Editing a nanobody against a nucleotidyltransferase substrate binding protein like protein

The starting design is a 117-residue nanobody that sits against a mostly helical face of its target, a nucleotidyltransferase substrate binding protein like protein. Every structure and outcome here is a model's prediction, untested by experiment.

Target: MRDGIDRLLDIQEAIKEIERYAVRGRDAFLQDELVQVWMVHHLRIIGEAAARLPPDLRSASPGVPWKQVIGLRNVLVHAYFRVDPEEVWAVVNRDIPALREEVAMLLSLLGGTDGAGQPTIPS

Starting design: EVQLVESGGGLVQPGGSLTLSCAASGFTFSDYLMAWYRQAPGKKRELVAYILPDGYTEYMKSVKGRFTISRDNAKNSVYLQMNSLRAEDTAVYYCAASQPGSSTTYWGQGTLVTVSS

Modelled complex:
Amino acid sequence: MRDGIDRLLDIQEAIKEIERYAVRGRDAFLQDELVQVWMVHHLRIIGEAAARLPPDLRSASPGVPWKQVIGLRNVLVHAYFRVDPEEVWAVVNRDIPALREEVAMLLSLLGGTDGAGQPTIPS
Amino acid sequence: EVQLVESGGGLVQPGGSLTLSCAASGFTFSDYLMAWYRQAPGKKRELVAYILPDGYTEYMKSVKGRFTISRDNAKNSVYLQMNSLRAEDTAVYYCAASQPGSSTTYWGQGTLVTVSS
């Protein structure tokens, strides 16, 4: 269970790092390679952390498209982008805020556990 | 005020090595994405390598395995170790710094690397 909380905290931190640059806006993202590499890096971190979540935690938030989130670990940044920057921006702008809310909810539900066993879920 | 000062450029034979340095001041260096760009005569400036605050690095395909980027947060410096240099590596090399939450990317004035037999 503590490993699952750590993976959710990793996702939450990566989302924060993405959102710090997202304030520069869409045009800055499309024109600045360093912003793009930053976003792709943290999306990969999210995908890796999601792949290591215990299945129990993924099942607790079935509205999250976990297969797609795990797939973010395969976003490549070799000698510039191989992905469409518009598609990366769409993930950052639309899908990351939704994931932020679901991760916050899961962390809140798990806040009632301290290694004693099954998670406590408020009604 | 942010300042980036590159050094270490020069003339070198093919197969040789150089270490470029970039000394930074005027900001909290450990928070910055640092990068090396280069611009050959008549070509667009291109991203060569970058290093993130968490230590993650990546390289353009043509330099991977030959170049190594590193940073020393205590010295506010980023380095580019260039080995097995080729004529096509001839360019002005620029240090760049980008900070999350800032509206701008900062650039040095560049240091010339010439690889010639």
């Amino acid at each position: 269970m503590r490993d699952g909380i750590d993976r959710l905290l990793d996702i939450q931190e990566a989302i924060k790092e993405i959102e710090r640059y997202a304030v520069r806006g869409r045009d800055a993202f499309l024109q600045d390679e360093l912003v793009q590499v930053w976003m792709v890096h943290h999306l990969r971190i999210i995908g890796e952390a999601a792949a290591r979540l215990p299945p129990d935690l993924r099942s607790a938030s079935p509205g999250v498209p976990w297969k797609q989130v795990i797939g973010l670990r395969n976003v490549l940044v070799h000698a510039y982008f191989r992905v469409d920057p518009e598609e990366v921006w769409a993930v950052v702008n639309r899908d990351i805020p939704a994931l932020r809310e679901e991760v916050a909810m899961l962390l809140s539900l798990l806040g009632g556990t301290d290694g004693a066993g099954q998670p406590t879920i408020p009604s | 005020e942010v300042q980036l000062v590159e050094s270490g450029g020069g003339l070198v034979q093919p197969g040789g090595s150089l270490t470029l340095s970039c000394a930074a001041s005027g900001f909290t260096f450990s928070d910055y994405l640092m990068a090396w760009y280069r611009q050959a005569p008549g070509k667009k400036r291109e991203l060569v390598a970058y290093i993130l605050p968490d230590g993650y690095t990546e390289y353009m395909k043509s330099v991977k395995g030959r170049f190594t980027i590193s940073r020393d947060n205590a010295k506010n410096s980023v380095y580019l170790q260039m080995n097995s240099l080729r004529a096509e590596d001839t360019a002005v090399y620029y240090c760049a710094a980008s900070q999350p939450g800032s509206s701008t990317t900062y650039w040095g004035q560049g240091t010339l690397v010439t690889v010639s037999s």

Numbering runs sequentially along each chain, without an antibody scheme. The binder's CDR1 and CDR2 loops cover target L34, V37, W38 and H41, with framework residues alongside. CDR3 lies against target R20, Y21, R24 and D32, hydrogen bonding largely through its backbone. Each candidate is built from the running best and compared with it.

Q: What happens with L52S/D54K?

A: The pair is predicted to weaken binding greatly. In CDR2, L52 rests on target W38 and H41, while D54 hydrogen bonds to that histidine. Serine offers less hydrophobic surface and lysine reverses a charge, but the candidate cannot be placed reliably, so its contacts are unknown.

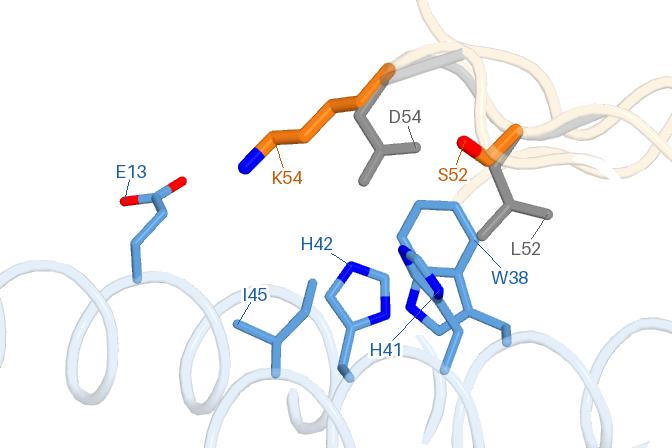
L52S/D54K overlaid on the earlier pose near target W38 and H41, with old side chains gray, new ones orange and target residues blue. Each close-up shows one of several predicted models, with close polar atoms joined by dashes; the text goes by what most predictions agree on, which may be fewer bonds.

Q: How does L33P/L52M/A96S fare?

A: It is expected to help, and becomes the running best. In CDR1, P33 keeps leucine's contacts with target L34 and W38. M52 holds target W38 and H41 and also reaches V37, perhaps because methionine bends to fit. Position 96 in CDR3 still only grazes target L34.

Binder Y37 gains a hydrogen bond to the target's L34 backbone, though it and binder L47 stop packing against that residue. Binder S98 trades a side-chain bond to target Y21 for one to D32. No edit can be credited alone.

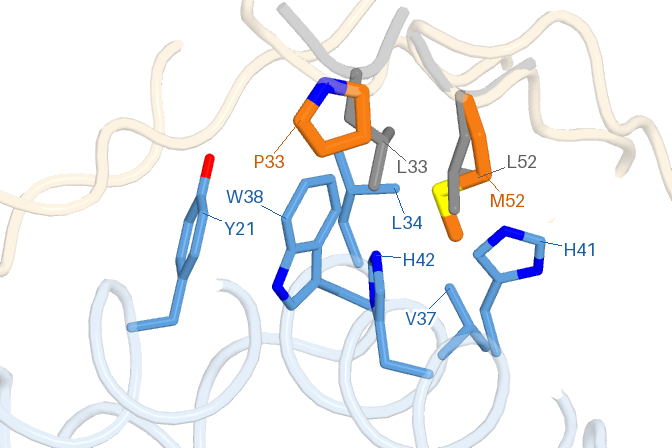
L33P and L52M beside target L34, V37, W38 and H41.

Q: What about P33N/Y50L/S103R?

A: Binding is predicted to weaken sharply. Binder P33 covers target L34 and W38, binder Y50 meets target V37 and F81, and binder S103 skims target R24. No dependable pose emerges after the edits, so poorer hydrophobic coverage by asparagine and the smaller leucine is only a guess.

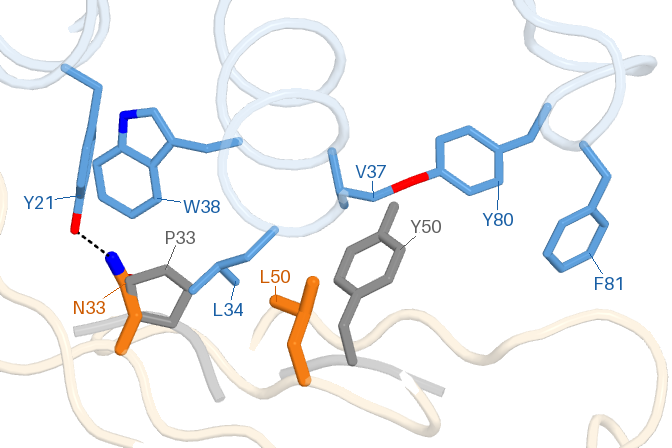
P33N and Y50L near target L34, V37, W38 and F81.

Q: What does P33I/Y50R do?

A: It is expected to hurt badly. Binder I33 keeps proline's partners, while R50 retains target V37, leaves F81 and forms a salt bridge with E33. The pose shifts, and binder A35 and Y37 lose their hold on target L34. The new charge pair may not repay that displacement.

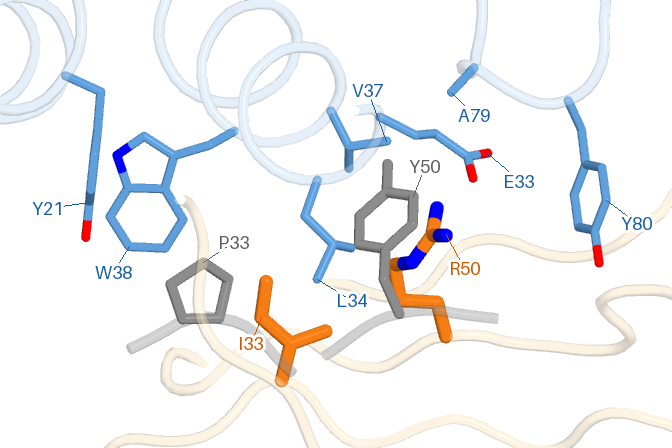
P33I/Y50R with target E33, L34, V37 and W38.

Q: Where does E58D/S103G lead?

A: These edits are predicted to strengthen binding and are carried forward. The shorter acid in CDR2 brushes target H78 instead of Y80, and position 103 in CDR3 stays at the fringe of target R24. A backbone hydrogen bond to that arginine passes from binder S102 to Q99. Glycine may let the loop settle, but these faint contacts do not explain the gain.

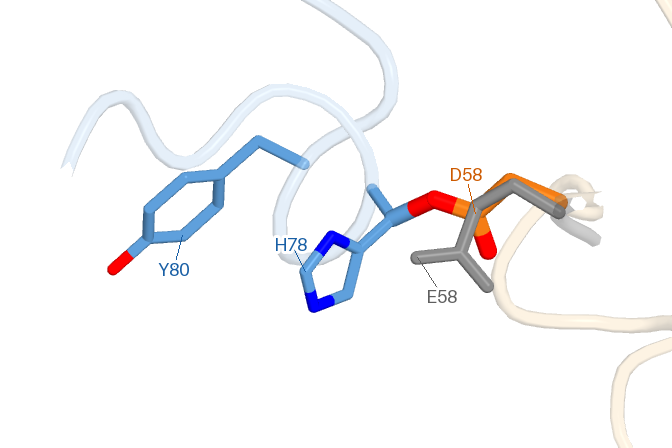
E58D near target H78 and Y80.

Q: How about P33V/Y56Q/G101E?

A: The prediction is much weaker binding. Binder V33 touches target W38 but loses L34. In CDR2, Q56 preserves tyrosine's contacts with target H41 and R44. In CDR3, E101 replaces glycine's backbone-to-backbone bond to target R20 with packing and a salt bridge. The bonds from binder Y37 to target L34 and binder S98 to target Y21 also disappear, possibly outweighing the added attraction.

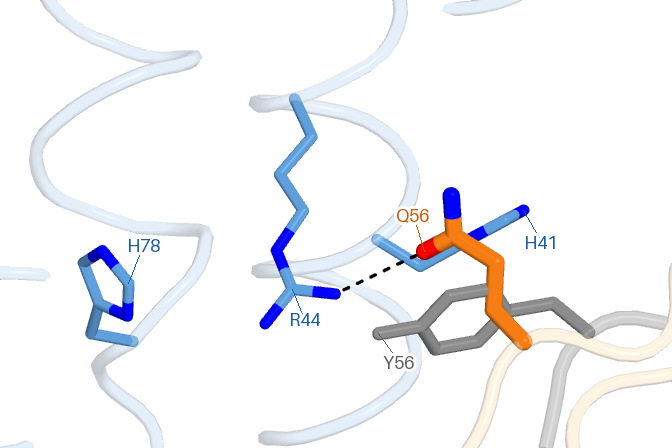
Y56Q beside target H41, R44 and H78.

Q: What comes of G101W/T105Y?

A: This CDR3 pair is expected to hurt considerably. W101 leans on target R20 without glycine's backbone bond. Y105 keeps threonine's bond to target D32 and adds packing and a bond at L34, but gives up R24. Binder Y37 loses its own bond to target L34, so the rings seem to gain contact at the expense of existing bonds.

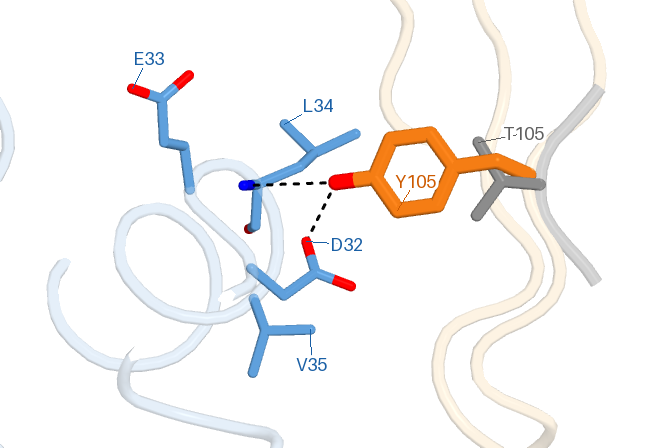
T105Y near target D32 and L34, with the old binder overlaid on the new pose.

Q: And S96M/P100L?

A: Together they are predicted to weaken binding substantially. Binder M96 now packs against target L34. Binder L100 keeps target Y21, leaves R20, reaches L34, V35 and W38, and bonds to R24 through its backbone. Binder S98 loses its backbone bond to target Y21. Proline's rigidity may serve CDR3 better than extra hydrophobic contact.

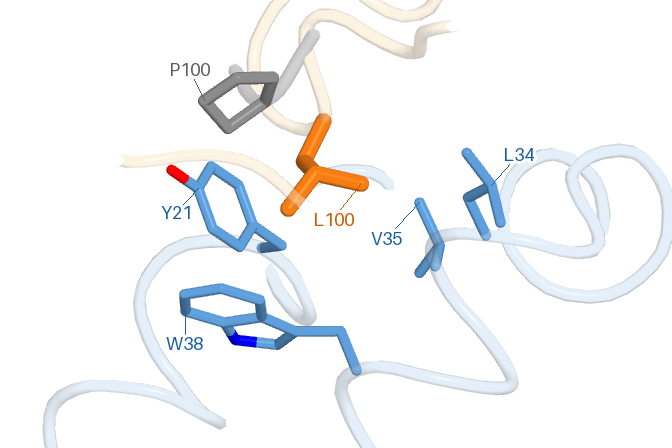
P100L among target Y21, L34, V35 and W38, with the old binder overlaid on the new pose.

Q: What is the effect of S98L/T104I?

A: It is expected to hurt a great deal. Binder L98 nestles against target Y21, L34 and V35 but forfeits serine's hydrogen bonds to Y21 and D32. Binder position 104 goes from grazing target R24 to no consistent contact. Leucine has no hydroxyl to offer the aspartate, and its bulk may disturb neighbors, since binder P33 and Y37 both lose target L34.

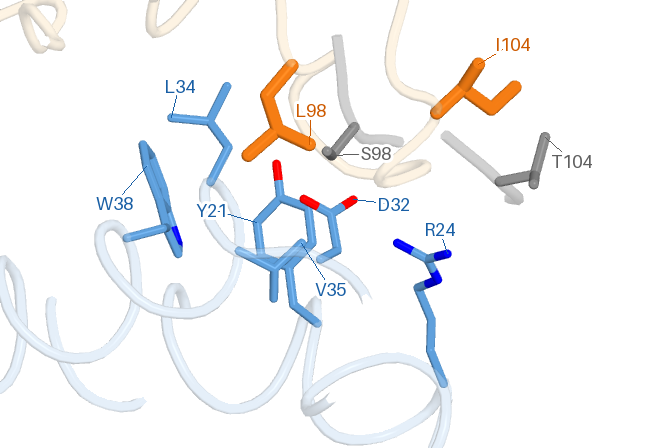
S98L/T104I with target Y21, R24, D32 and L34.

Q: How does P33I/S96G compare?

A: Predicted binding weakens markedly. Binder I33 still covers target L34 and W38, and G96 gives up only a glancing touch on L34. The cost may be indirect: binder S98 loses its bonds to target Y21 and D32, and binder Y37 its bond to target L34.

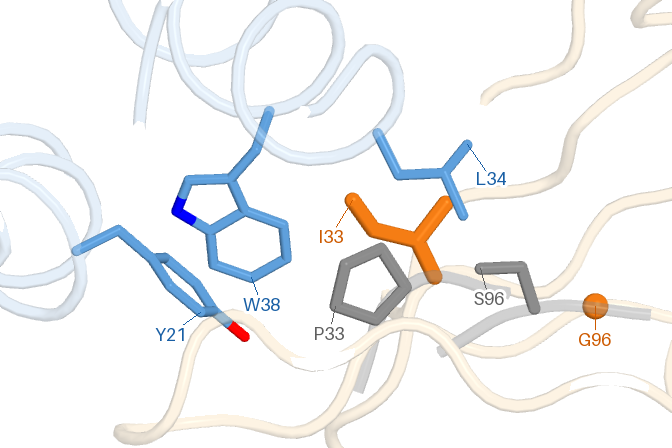
P33I/S96G near target Y21, L34 and W38.

Q: What follows from A35F/M52F?

A: The phenylalanines are expected to hurt severely. In CDR1, F35 extends alanine's contact with target L34 to V37, while binder F52 keeps methionine's partners. The nanobody shifts, and despite a new salt bridge from its D54 to target R44, its P33 comes away from target L34 and W38. The rings may be too bulky here.

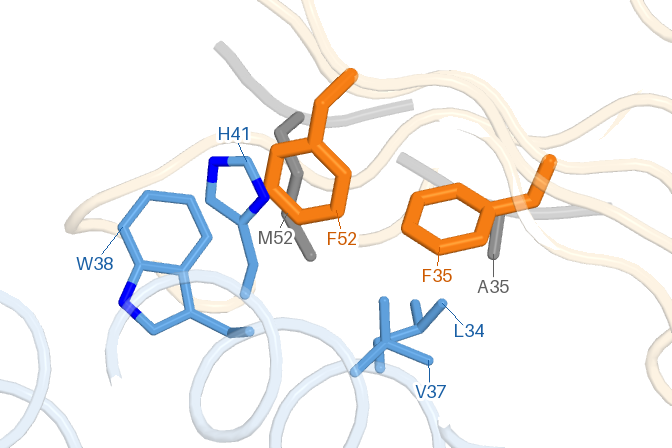
A35F/M52F against target L34, V37, W38 and H41.

Q: What happens with P33L/G103S?

A: Restoring these starting residues is predicted to weaken binding greatly. Their direct contacts match those of the residues they replace, and so explain little. Elsewhere, binder Y37, S98 and T105 lose hydrogen bonds to target L34, D32 and R24, respectively. Proline, glycine or both may help position those neighbors.

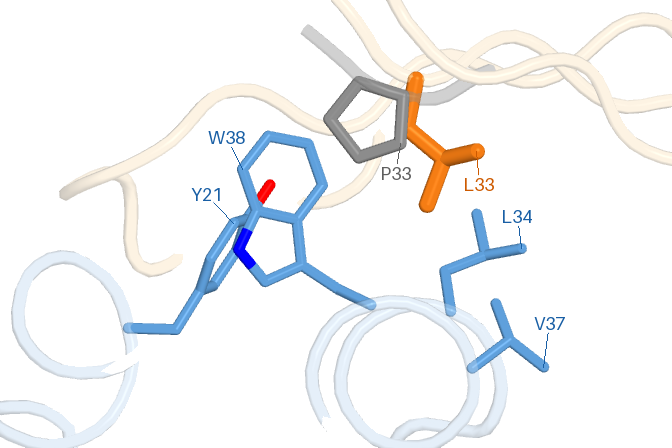
P33L beside target L34 and W38.

Q: How does D54R/S98F fare?

A: It is expected to hurt heavily. Binder R54 loses aspartate's bond to target H41 and finds no stable partner. Binder F98 swaps serine's hydrogen bonds for packing against target Y21, L34, V35 and W38, while binder P33, A35 and Y37 lose contacts with target L34. As with leucine at 98, crowding is plausible.

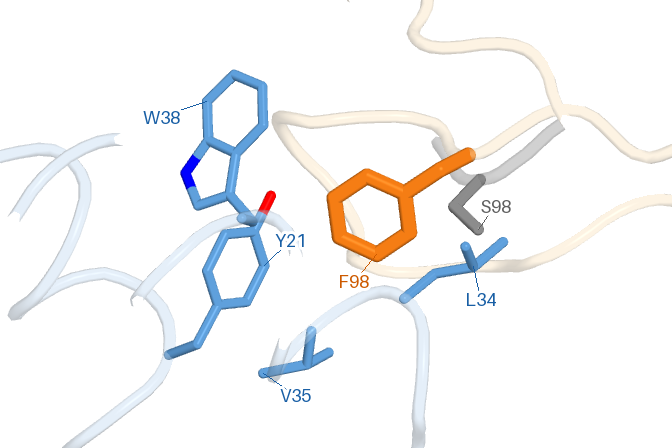
S98F among target Y21, L34, V35 and W38, with the old binder overlaid on the new pose.

Q: What about P100Q/G101Y/T105D?

A: Far weaker binding is predicted. Binder Q100 keeps target Y21 but loses R20. Binder Y101 lies against target R20 and V23 and hydrogen bonds to R20, though the backbone-to-backbone link is gone. Binder D105 forms a salt bridge with target R24 but sits near D32, where threonine's hydrogen bond gives way to likely repulsion.

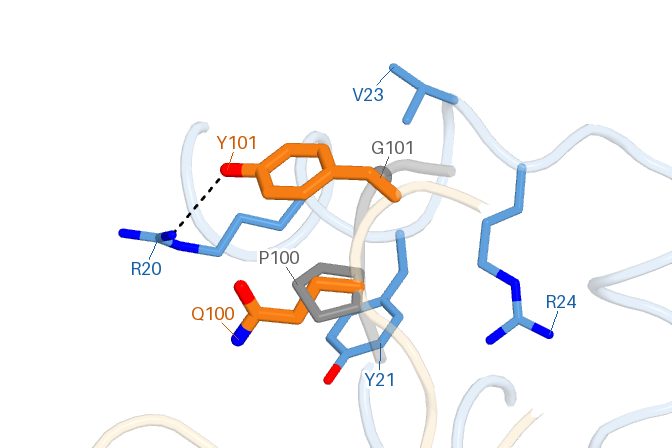
P100Q and G101Y near target R20, Y21 and V23.

Q: What does A97T/G101Y do?

A: It is predicted to strengthen binding and becomes the running best. In CDR3, T97 only brushes target L34, as alanine does. Binder Y101 adds packing against target R20 and V23 while keeping the backbone link to R20. That link is missing in the earlier candidates edited at 101, which suggests that a ring pays when the loop stays anchored. T97 may contribute too.

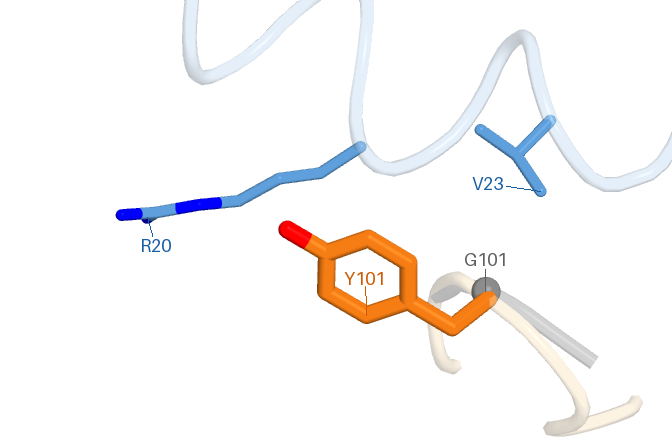
G101Y beside target R20 and V23.

Q: Where does D54Q/P100Q lead?

A: The pair is expected to hurt badly. Binder Q54 merely skims target H41, losing aspartate's hydrogen bond, and binder Q100 keeps target R20 but leaves Y21. Binder Y101 loses its packing and backbone bond with target R20, and binder T105 its bond to target R24, consistent with proline shaping the loop.

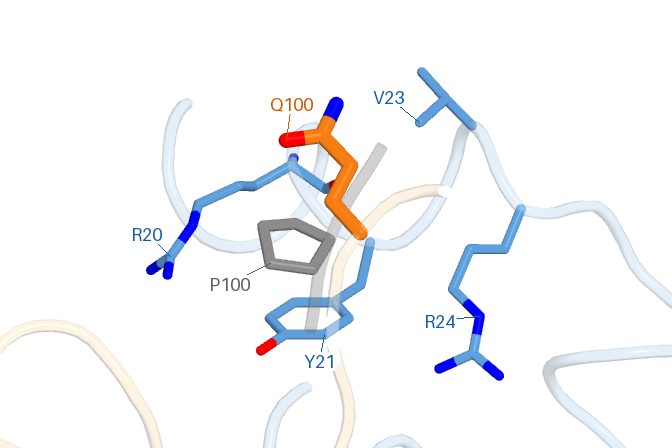
P100Q near target R20, Y21, V23 and R24.

The overall best carries L33P/L52M/E58D/A96S/A97T/G101Y/S103G. Its interface is modelled with confidence, and it is predicted to bind much more strongly than the start.

Final design: EVQLVESGGGLVQPGGSLTLSCAASGFTFSDYPMAWYRQAPGKKRELVAYIMPDGYTDYMKSVKGRFTISRDNAKNSVYLQMNSLRAEDTAVYYCSTSQPYSGTTYWGQGTLVTVSS

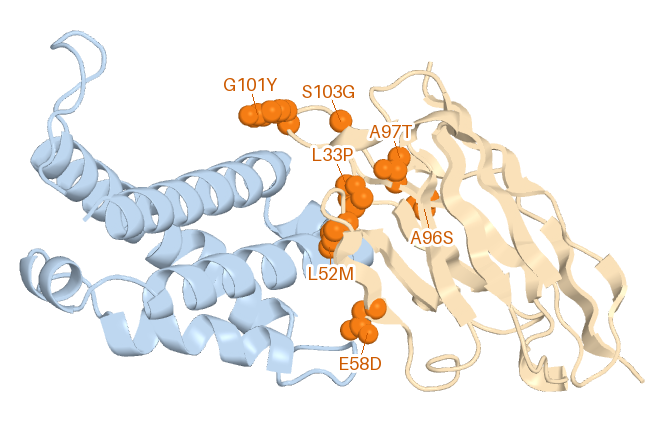
The final complex, with the target pale blue, the binder pale orange and side chains that differ from the start as orange spheres.

What does this target want? Every candidate combines edits, so preferences at single positions are inferences. Over target L34, V37, W38 and H41, the predictions favor a close hydrophobic fit from the binder: proline at 33, small alanine at 35, tyrosine at 50 and flexible methionine at 52. Hydrogen bonds flank this patch, from binder Y37 to the target's L34 backbone and from binder D54 to target H41.

Along target R20, Y21, V23, R24 and D32, they favor a CDR3 with small hydroxyl side chains at 98 and 105, proline at 100, and a tyrosine at 101 that keeps its backbone bond. They disfavor bulk at binder positions 35 and 98, positive charge at 50 and 54, an acid beside target D32, and added packing or salt bridges that disrupt the surrounding hydrogen bond network.